# Side-chain swaps in a minibinder against a DUF924 domain-containing protein

The target is a DUF924 domain-containing protein.

Target sequence: MTHSHDHEEVLSFWFDTLTPGQWFRRDDALDETIATRFGALLDAARRGELCHWRDSDRGRLAEVIVIDQFSRNVYRGDPRAFSHDAQALVLAQEAVRLGCDHRLSLTQRPFLYMPWMHSESLIIHQEAIRLFAQPGLERHLDVEHRHRAILERFGRYPHRNDALGRDSTSEERTFLTTPGSSF

Starting binder sequence: SAIEELMEKLIKMMEDDDADEDDMEIIMYIYYVYVLMDPDDDDDVSDELKDKFVKALEEYLFKGGIKDYRLFA

Backbone model:
């Protein structure tokens, strides 16, 4: 079975076509564009069909972005936004074990690490702290500390509760009324 | 510096709810380049001002009903 896109197309889209604002803000038109253009690729990635992308550092990054980031665009408000986070994490862990991150640019590297930040496991966040503790990622490390603090307080990310059909506690509902509680 | 003056202006704009979509593109660019990805230690922008900018941006996006604005996620 052939795929309609290669990994360089994904990287060009994410890093060259999109602006920082499009990475950081909810944008329904962008969500629809990703769903229309890359939806079949996302399905293939979630089935593990993109193993040949792991032949290069850039291909490994692209596979992680498809599973970790495109899922959030395509399945916003749906459990499927998060259902393959562990798959993205395992792929990223293997990439890091092989030194892939140090061969990526400082712009690209945080997106390889994003599956650690997305994990609700404090054990995983212990490693995330070490990954972001490097020159040039000082502000990303600040963000990681903020994410970890939410997990230390609640044991999970409360902003995911609605999408996952989880009942929020009273304390979580109060937290969700504050700036920075959703990401 | 010129960048610090721009950032103060943008913070004010966000606090006053005066930013339009063109302003937001500038705000997000400044956030990315000078706050998040500032790999140089050329301290053109103080850490205090960066923190003020992030706080103002988070509050502005939250007030605008933006629930999932992925400031690093």
């Amino acid at each position: 079975m052939t795929h309609s896109h290669d990994h360089e197309e994904v990287l060009s889209f994410w890093f060259d076509t999109l602006t920082p604002g499009q990475w950081f803000r909810r944008d329904d038109a962008l969500d629809e564009t990703i769903a229309t253009r890359f939806g079949a690729l996302l399905d293939a990635a979630r089935r593990g069909e993109l193993c040949h992308w792991r032949d290069s550092d850039r291909g490994r990054l692209a596979e992680v972005i498809v599973i970790d980031q495109f899922s959030r665009n395509v399945y916003r408000g749906d459990p499927r936004a998060f259902s393959h986070d562990a798959q993205a994490l395992v792929l990223a862990q293997e990439a890091v074990r092989l030194g892939c991150d140090h061969r990526l640019s400082l712009t690209q590297r945080p997106f390889l690490y994003m599956p650690w930040m997305h994990s609700e496991s404090l054990i995983i966040h212990q490693e995330a702290i070490r990954l972001f503790a490097q020159p040039g990622l000082e502000r990303h490390l600040d963000v990681e500390h903020r994410h970890r603090a939410i997990l230390e307080r609640f044991g999970r990310y409360p902003h995911r509760n609605d999408a996952l059909g989880r009942d929020s506690t009273s304390e979580e509902r109060t937290f969700l009324t504050t700036p920075g509680s959703s990401f | 510096s010129a960048i610090e003056e721009l950032m103060e202006k943008l913070i004010k704009m966000m606090e006053d709810d005066d930013a339009d979509e063109d302003d937001m593109e500038i705000i997000m660019y400044i956030y990315y380049v000078y706050v998040l990805m500032d790999p140089d230690d050329d301290d053109d922008v103080s850490d205090e001002l960066k923190d003020k900018f992030v706080k103002a941006l988070e509050e502005y996006l939250f007030k605008g009903g933006i629930k999932d604005y992925r400031l690093f996620a």

All structures here are predicted, and every change in binding comes from a computational assessment of them, not from measurement.

## The C-terminal tail and the loop after helix 2

Trial 1 makes the swap p.Ala73Tyr at the binder's C-terminus, where alanine rests against target Met114. The variant gives a predicted gain in affinity and is carried forward. Tyr73 keeps Met114, reaches target Phe24, Pro110, Phe111 and His140, and hydrogen-bonds to His140 and, through its backbone, to target His118. Filling this largely hydrophobic pocket probably outweighs the loss of a salt bridge between binder Asp68 and target Arg76.

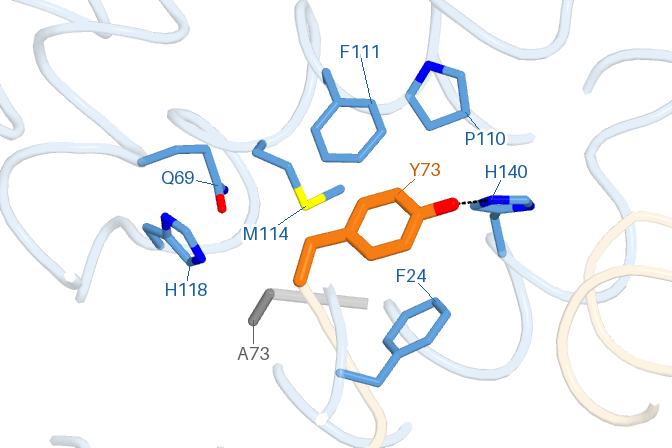
The p.Ala73Tyr swap, with the old side chain gray, the new one orange and target residues, including Phe24, Met114 and His140, blue. In every panel, a dashed line is a polar contact in that particular model; the text counts only contacts that most of the models share.

Trial 2 introduces p.Met37Phe in the loop after helix 2, where methionine contacts target Leu106 and His140. Checked in silico, the swap looks like a large downgrade and is dropped. Phe37 leaves Leu106 and lies against target Trp23, Phe24, Pro110, Phe111 and His140. Binder Tyr73 already touches most of these, so the two rings may compete for one pocket.

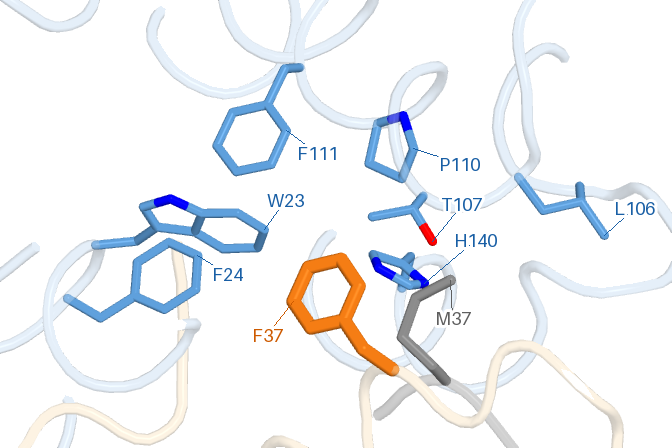
The p.Met37Phe swap among target Trp23, Phe24, Leu106, Phe111 and His140.

## Helices 2 and 3 and the tail

Trial 3 tests p.Tyr29Trp on helix 2, replacing a tyrosine that has no lasting contact with the target. Engineered into the best design so far, the swap is predicted to leave binding about the same, and it is not kept. Trp29 meets target Thr19 and Pro20, and binder Asp47 pairs with target Arg139, while binder Pro39 leaves target Gly136. These changes may be minor or may cancel.

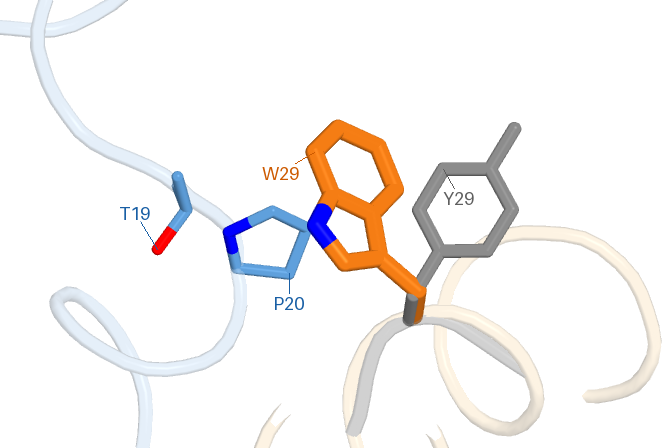
The p.Tyr29Trp swap beside target Thr19 and Pro20.

Trial 4 places p.Glu59Thr on helix 3, where glutamate leans on target Pro179. With this swap, the binder likely ranks alongside the best design so far in predicted affinity, and Glu59 stays. The shorter threonine finds no stable partner, which suggests that this contact with the proline contributes little.

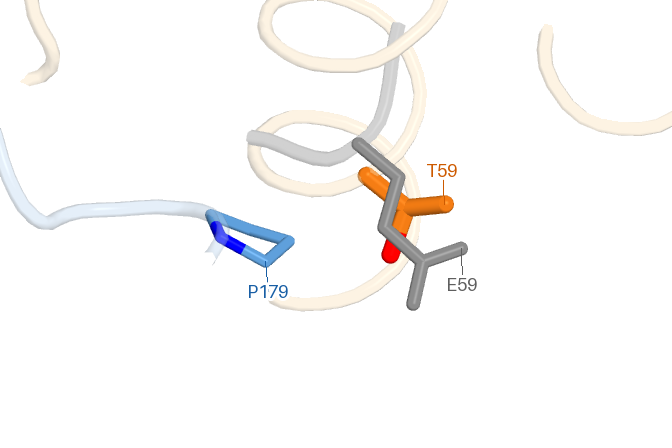
The p.Glu59Thr swap near target Pro179.

Trial 5 combines p.Tyr32Met and p.Lys67Asp. Binder Tyr32, on helix 2, lies against target Pro20, Trp23 and Phe24, while Lys67 in the tail only grazes target Arg26. The binder bearing both swaps is predicted to underperform the best design so far, and neither is kept. Met32 retains the tyrosine's partners and Asp67 forms a salt bridge with Arg26, but binder Tyr73 loses target Pro110. A flexible methionine may fit the aromatic patch less well than a ring, although the trial does not separate the swaps.

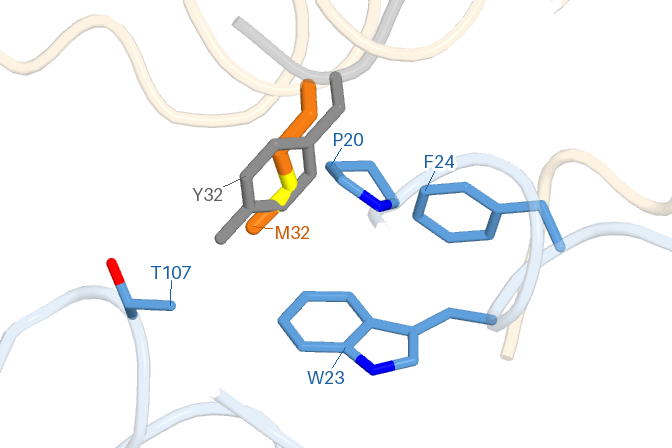
The p.Tyr32Met swap with target Pro20, Trp23, Phe24 and Thr107.

Trial 6 pairs p.Leu71Val with p.Phe72Ala in the tail. Binder Leu71 brushes target Phe24, and binder Phe72 sits against target Val143, Arg146 and His147. The predicted outcome is a binder likely looser than the best design so far, and the pair is dropped. Val71 still skims Phe24, whereas Ala72 makes only glancing contacts. Removing the ring probably leaves target surface uncovered, but the valine may also carry a cost.

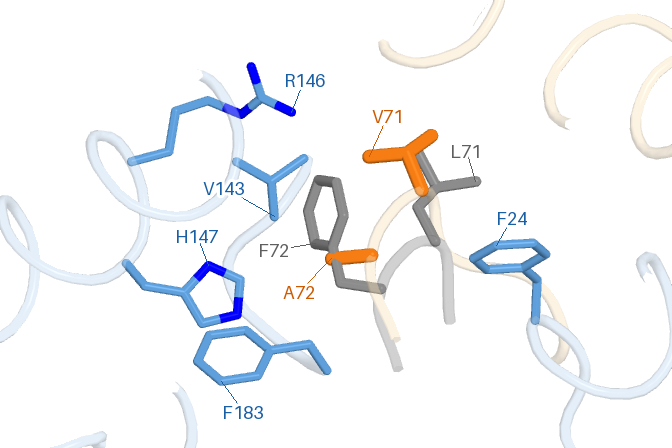
The p.Leu71Val and p.Phe72Ala swaps with target Phe24, Val143, Arg146, His147 and Phe183.

Trial 7 joins p.Tyr32Trp with p.Tyr73Leu. Beforehand, binder Tyr32 touches target Pro20, Trp23 and Phe24, and binder Tyr73 spans target Phe24, Pro110, Phe111, Met114 and His140. The variant shows a predicted affinity gain and becomes the best design so far.

Trp32 keeps the tyrosine's partners and extends to target Pro110, Phe111 and His140. Leu73 settles against target Trp23, Phe24, Phe111 and Met114, giving up the hydrogen bond to His140 but retaining the backbone bond to target His118. Binder Tyr29 also gains target Pro20, and binder Asp47 forms a salt bridge with target Arg139. A larger ring from the helix and a smaller side chain from the tail may share the pocket better, though neither swap can take the credit alone.

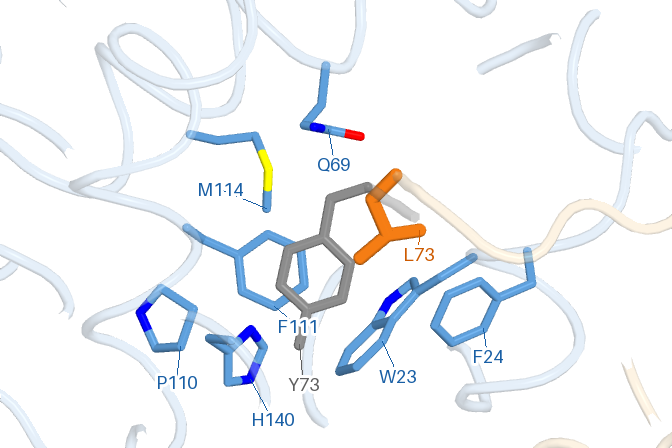
The p.Tyr73Leu swap among target Trp23, Phe24, Phe111, Met114 and His140.

## Contacts around target Phe24, Arg26 and Arg146

Trial 8 applies p.Glu25Asp to helix 2, where glutamate hydrogen-bonds to target Thr19. In silico, this looks like a downgrade in binding, and Glu25 is retained. Asp25 holds no persistent contact, and small additions elsewhere, such as binder Trp32 meeting target Thr107, do not compensate. The charge is unchanged, so the likely problem is reach: aspartate is one methylene shorter.

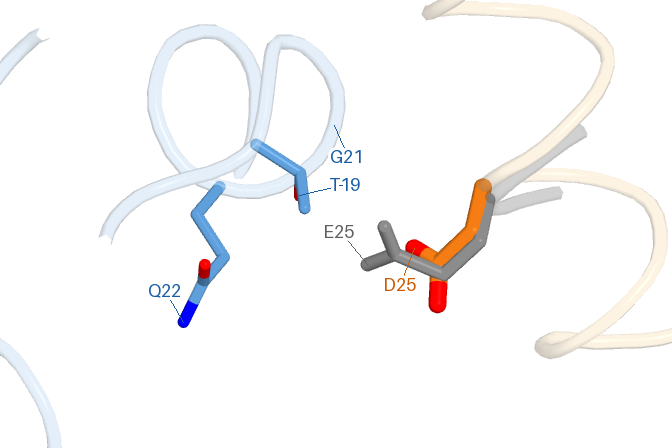
The p.Glu25Asp swap near target Thr19, Gly21 and Gln22.

Trial 9 combines p.Met28Leu on helix 2 with p.Glu58Leu on helix 3. Binder Met28 covers target Gly21 and Phe24, while binder Glu58 forms a salt bridge with target Arg146 and touches target Pro179. Built into the best design so far, the swaps are predicted to loosen binding greatly, and both are discarded. Leu28 keeps the methionine's partners and adds target Arg25, but Leu58 meets only target Gly180, and binder Trp32 loses target Phe111 and His140. The missing salt bridge and the disturbed pocket are both plausible causes, and each swap's share is unresolved.

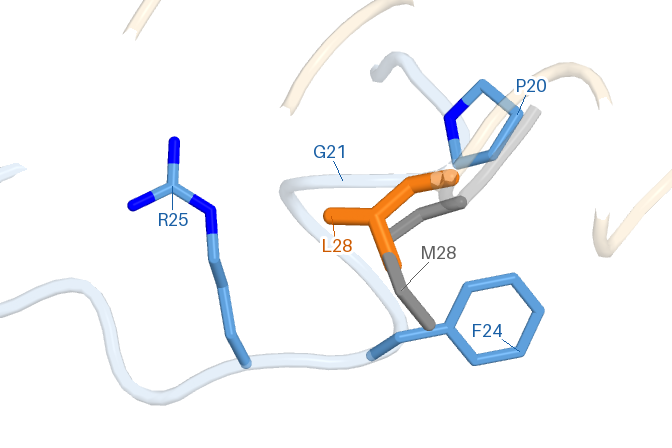
The p.Met28Leu swap with target Pro20, Gly21, Phe24 and Arg25.

Trial 10 reverses a charge in the tail with p.Asp68Lys. The aspartate shares a main-chain hydrogen bond with target Arg26. With lysine, the binder likely ranks far below the best design so far in computed affinity, so Asp68 stays. The prediction does not place Lys68 reliably, leaving its contacts unknown. Repulsion from target Arg25 and Arg26 is a reasonable but unconfirmed explanation.

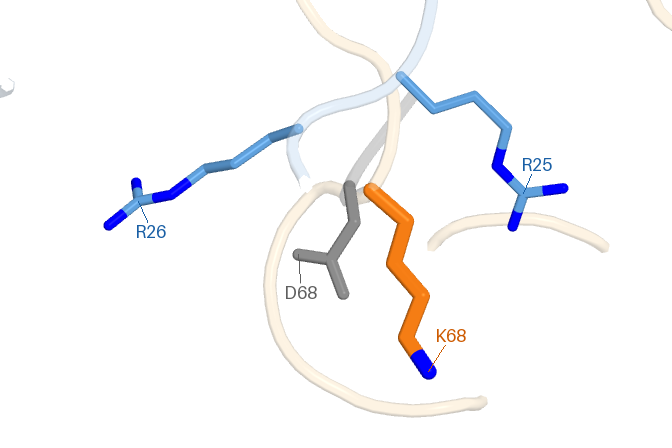
The p.Asp68Lys swap near target Arg25 and Arg26.

Trial 11 tests p.Glu58Phe, replacing the glutamate that pairs with target Arg146 and lies beside target Pro179. The binder bearing it is predicted to underperform the best design so far by a wide margin and is set aside. Phe58 contacts target Arg146, Pro179 and Gly180 but cannot form a salt bridge. Together with the leucine in trial 9, this suggests that nonpolar contact is a poor substitute for negative charge here.

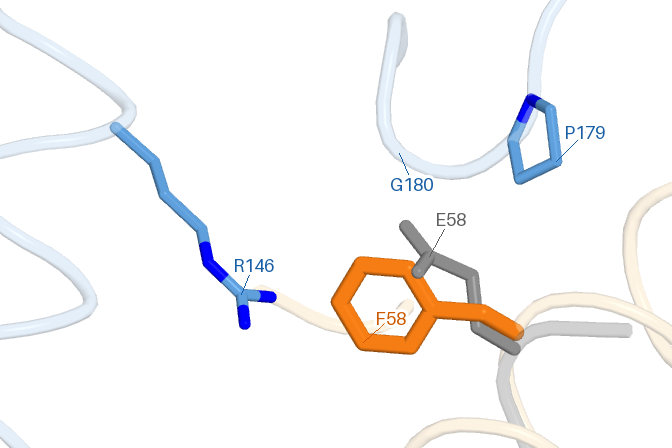
The p.Glu58Phe swap beside target Arg146, Pro179 and Gly180.

Trial 12 introduces p.Trp32Val, where tryptophan contacts target Pro20, Trp23, Phe24, Pro110, Phe111 and His140. The modelled outcome is a binder likely much looser than the best design so far, and Trp32 remains. Valine reaches only Pro20 and Phe24. Binder Met37 trades target Leu106 for Trp23 and Phe111, and binder Glu25 loses its bond to target Thr19. The broad indole ring appears both to fill the pocket and to keep neighboring contacts in place.

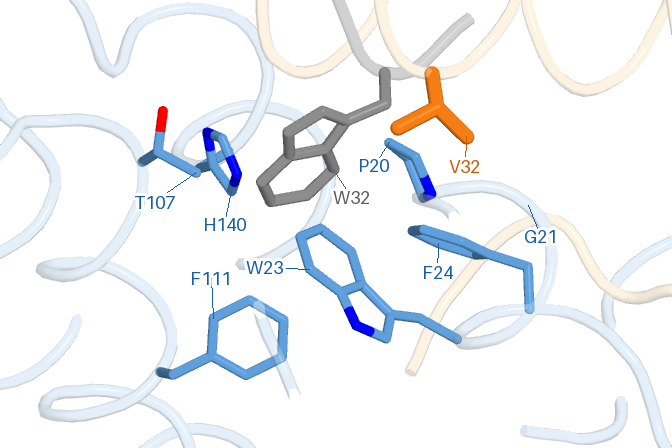
The p.Trp32Val swap among target Pro20, Trp23, Phe24, Phe111 and His140.

## The binder's loops and the edge of helix 2

Trial 13 returns to p.Met37Phe, now in a binder carrying Trp32 and Leu73. Here methionine touches target Leu106, Pro110 and His140. The variant yields a predicted affinity gain and is carried forward. Phe37 keeps those partners and adds target Thr107 and Leu137. In trial 2, the same ring turned toward target Trp23 and Phe24, with a large predicted loss. Binder Trp32 may now occupy that space and steer it onto the adjoining surface, so the value of this swap seems to depend on its neighbors.

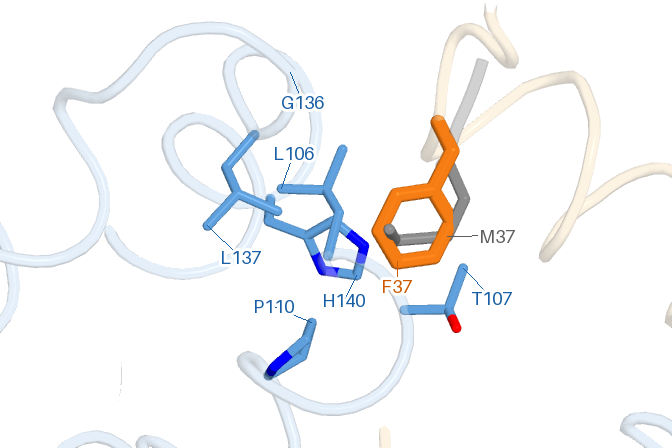
The p.Met37Phe swap with target Leu106, Thr107, Pro110, Leu137 and His140.

Trial 14 places p.Asp44Pro in the loop before helix 3, at an aspartate with no regular target partner. Checked computationally, the swap looks neutral for binding and is not adopted. Pro44 likewise stays clear of the target, and the loop apparently tolerates both the lost charge and a stiffer backbone.

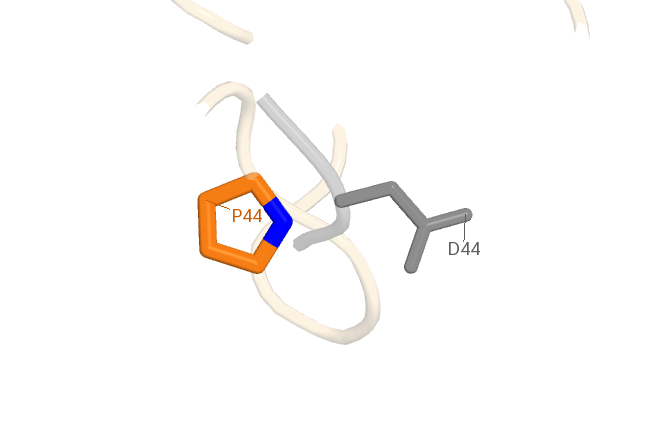
The p.Asp44Pro swap, with the old binder laid onto the new pose and no target residue near enough to draw.

Trial 15 makes the swap p.Asp68Asn at the tail residue whose backbone bonds to that of target Arg26. Introduced into the best design so far, it is predicted to loosen binding and is dropped. Asn68 preserves the bond, and binder Glu25 even gains a salt bridge with target Arg25, so direct contacts do not explain the result. Longer-range attraction to the target's arginines would fit both swaps at this position, since removing the negative charge is costly and reversing it is more so.

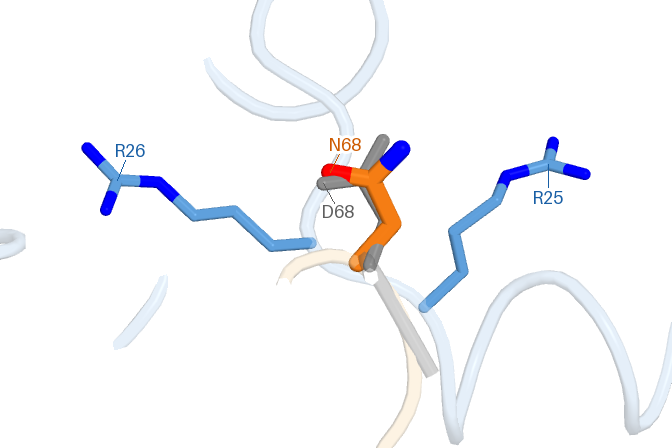
The p.Asp68Asn swap beside target Arg25 and Arg26.

Trial 16 adds a hydroxyl through p.Phe37Tyr, on a ring that contacts target Leu106, Thr107, Pro110, Leu137 and His140. With tyrosine, the binder is expected to rank far below the best design so far, and Phe37 stays. Tyr37 retains only Leu106 and Thr107, and binder Tyr69 loses target Gly21. The hydroxyl is probably too polar or too bulky for this recess and displaces the ring.

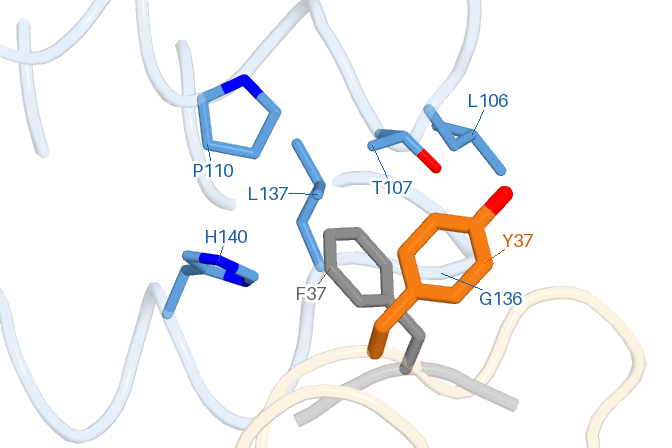
The p.Phe37Tyr swap with target Leu106, Thr107, Pro110, Leu137 and His140.

Trial 17 couples p.Tyr29Trp with p.Asp43Asn. Binder Tyr29 now rests on target Pro20, while Asp43 in the binder's loop has no sustained target contact. The binder bearing both is predicted to underperform the best design so far, and neither is kept. Trp29 still touches just Pro20 and Asn43 gains no partner, so the contacts offer no explanation. Tryptophan was about neutral in trial 3, but its surroundings have changed, and the loss cannot be assigned to the asparagine.

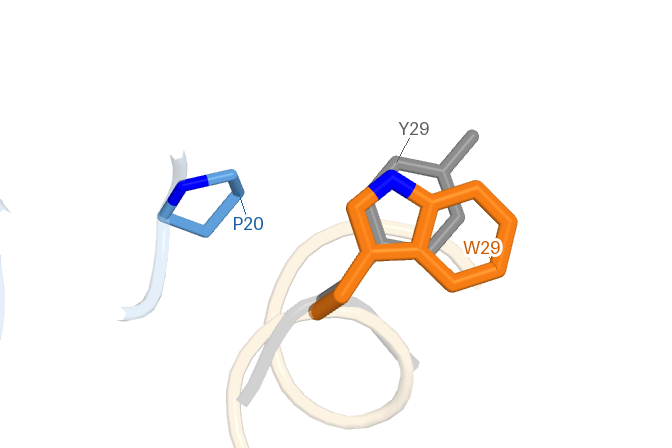
The p.Tyr29Trp swap next to target Pro20.

Trial 18 tests p.Leu71Val alone, at a tail leucine that lightly touches target Phe24, Arg146 and Pro179. The computed outcome is a binder likely looser than the best design so far, and Leu71 is retained. Val71 grazes only Phe24, while binder Tyr69 loses target Gly21 and binder Phe72 loses target Gly180. The β-branched valine may alter the tail's shape and shift its neighbors. The loss in trial 6 therefore need not stem from p.Phe72Ala alone.

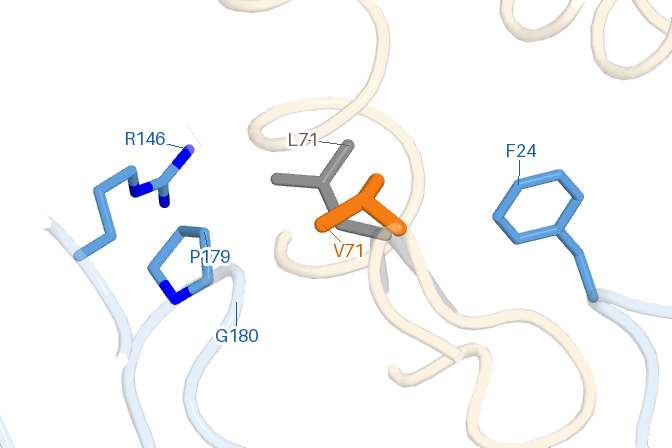
The p.Leu71Val swap near target Phe24, Arg146, Pro179 and Gly180.

## The interface as a whole

The best design overall comes from trial 13 and differs from the start by p.Tyr32Trp, p.Met37Phe and p.Ala73Leu. It ranks far above the starting binder in predicted binding, and its interface is modelled with confidence.

Final binder sequence: SAIEELMEKLIKMMEDDDADEDDMEIIMYIYWVYVLFDPDDDDDVSDELKDKFVKALEEYLFKGGIKDYRLFL

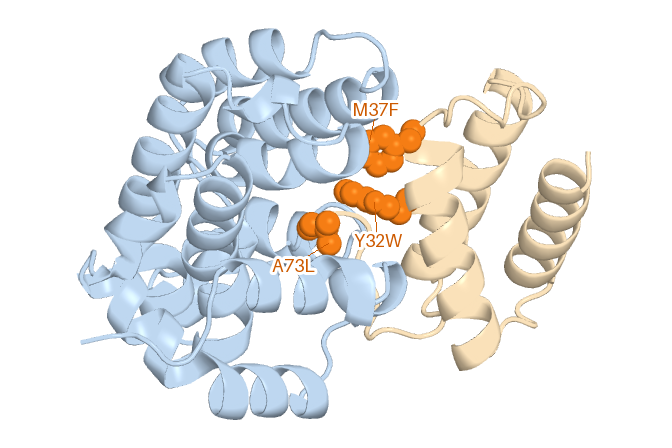
The whole final complex, with the target pale blue, the binder pale orange and side chains that differ from the start as orange spheres.

The predictions favor a binder that fills the hydrophobic surface around target Trp23, Phe24, Pro110 and Phe111 with side chains of complementary size. The best combination tried is a large aromatic at binder position 32, leucine at 73 against target Met114, and phenylalanine at 37 toward target Leu106 and Leu137. These positions are best chosen together, because Phe37 is favored alongside Trp32 and Leu73 but strongly disfavored when both are tyrosine.

Around this core, the predictions favor acidic binder residues: Glu58 to pair with target Arg146, Asp68 near target Arg26, and Glu25, long enough to reach target Thr19. Binder Glu21, Asp47 and Asp51 also form salt bridges with target arginines, though no trial tests them. In the binder's tail, leucine is preferred to valine at 71. Binder Met28 and Phe72 seem worth retaining, although each was changed only alongside another swap.

The changes to avoid, according to the predictions, are a small side chain at binder position 32, a hydroxyl on the ring at 37, a shorter acid at 25, and loss of negative charge at 58 or 68. The swaps at 44 and 59, and the lone swap at 29, are tolerated but bring no predicted gain.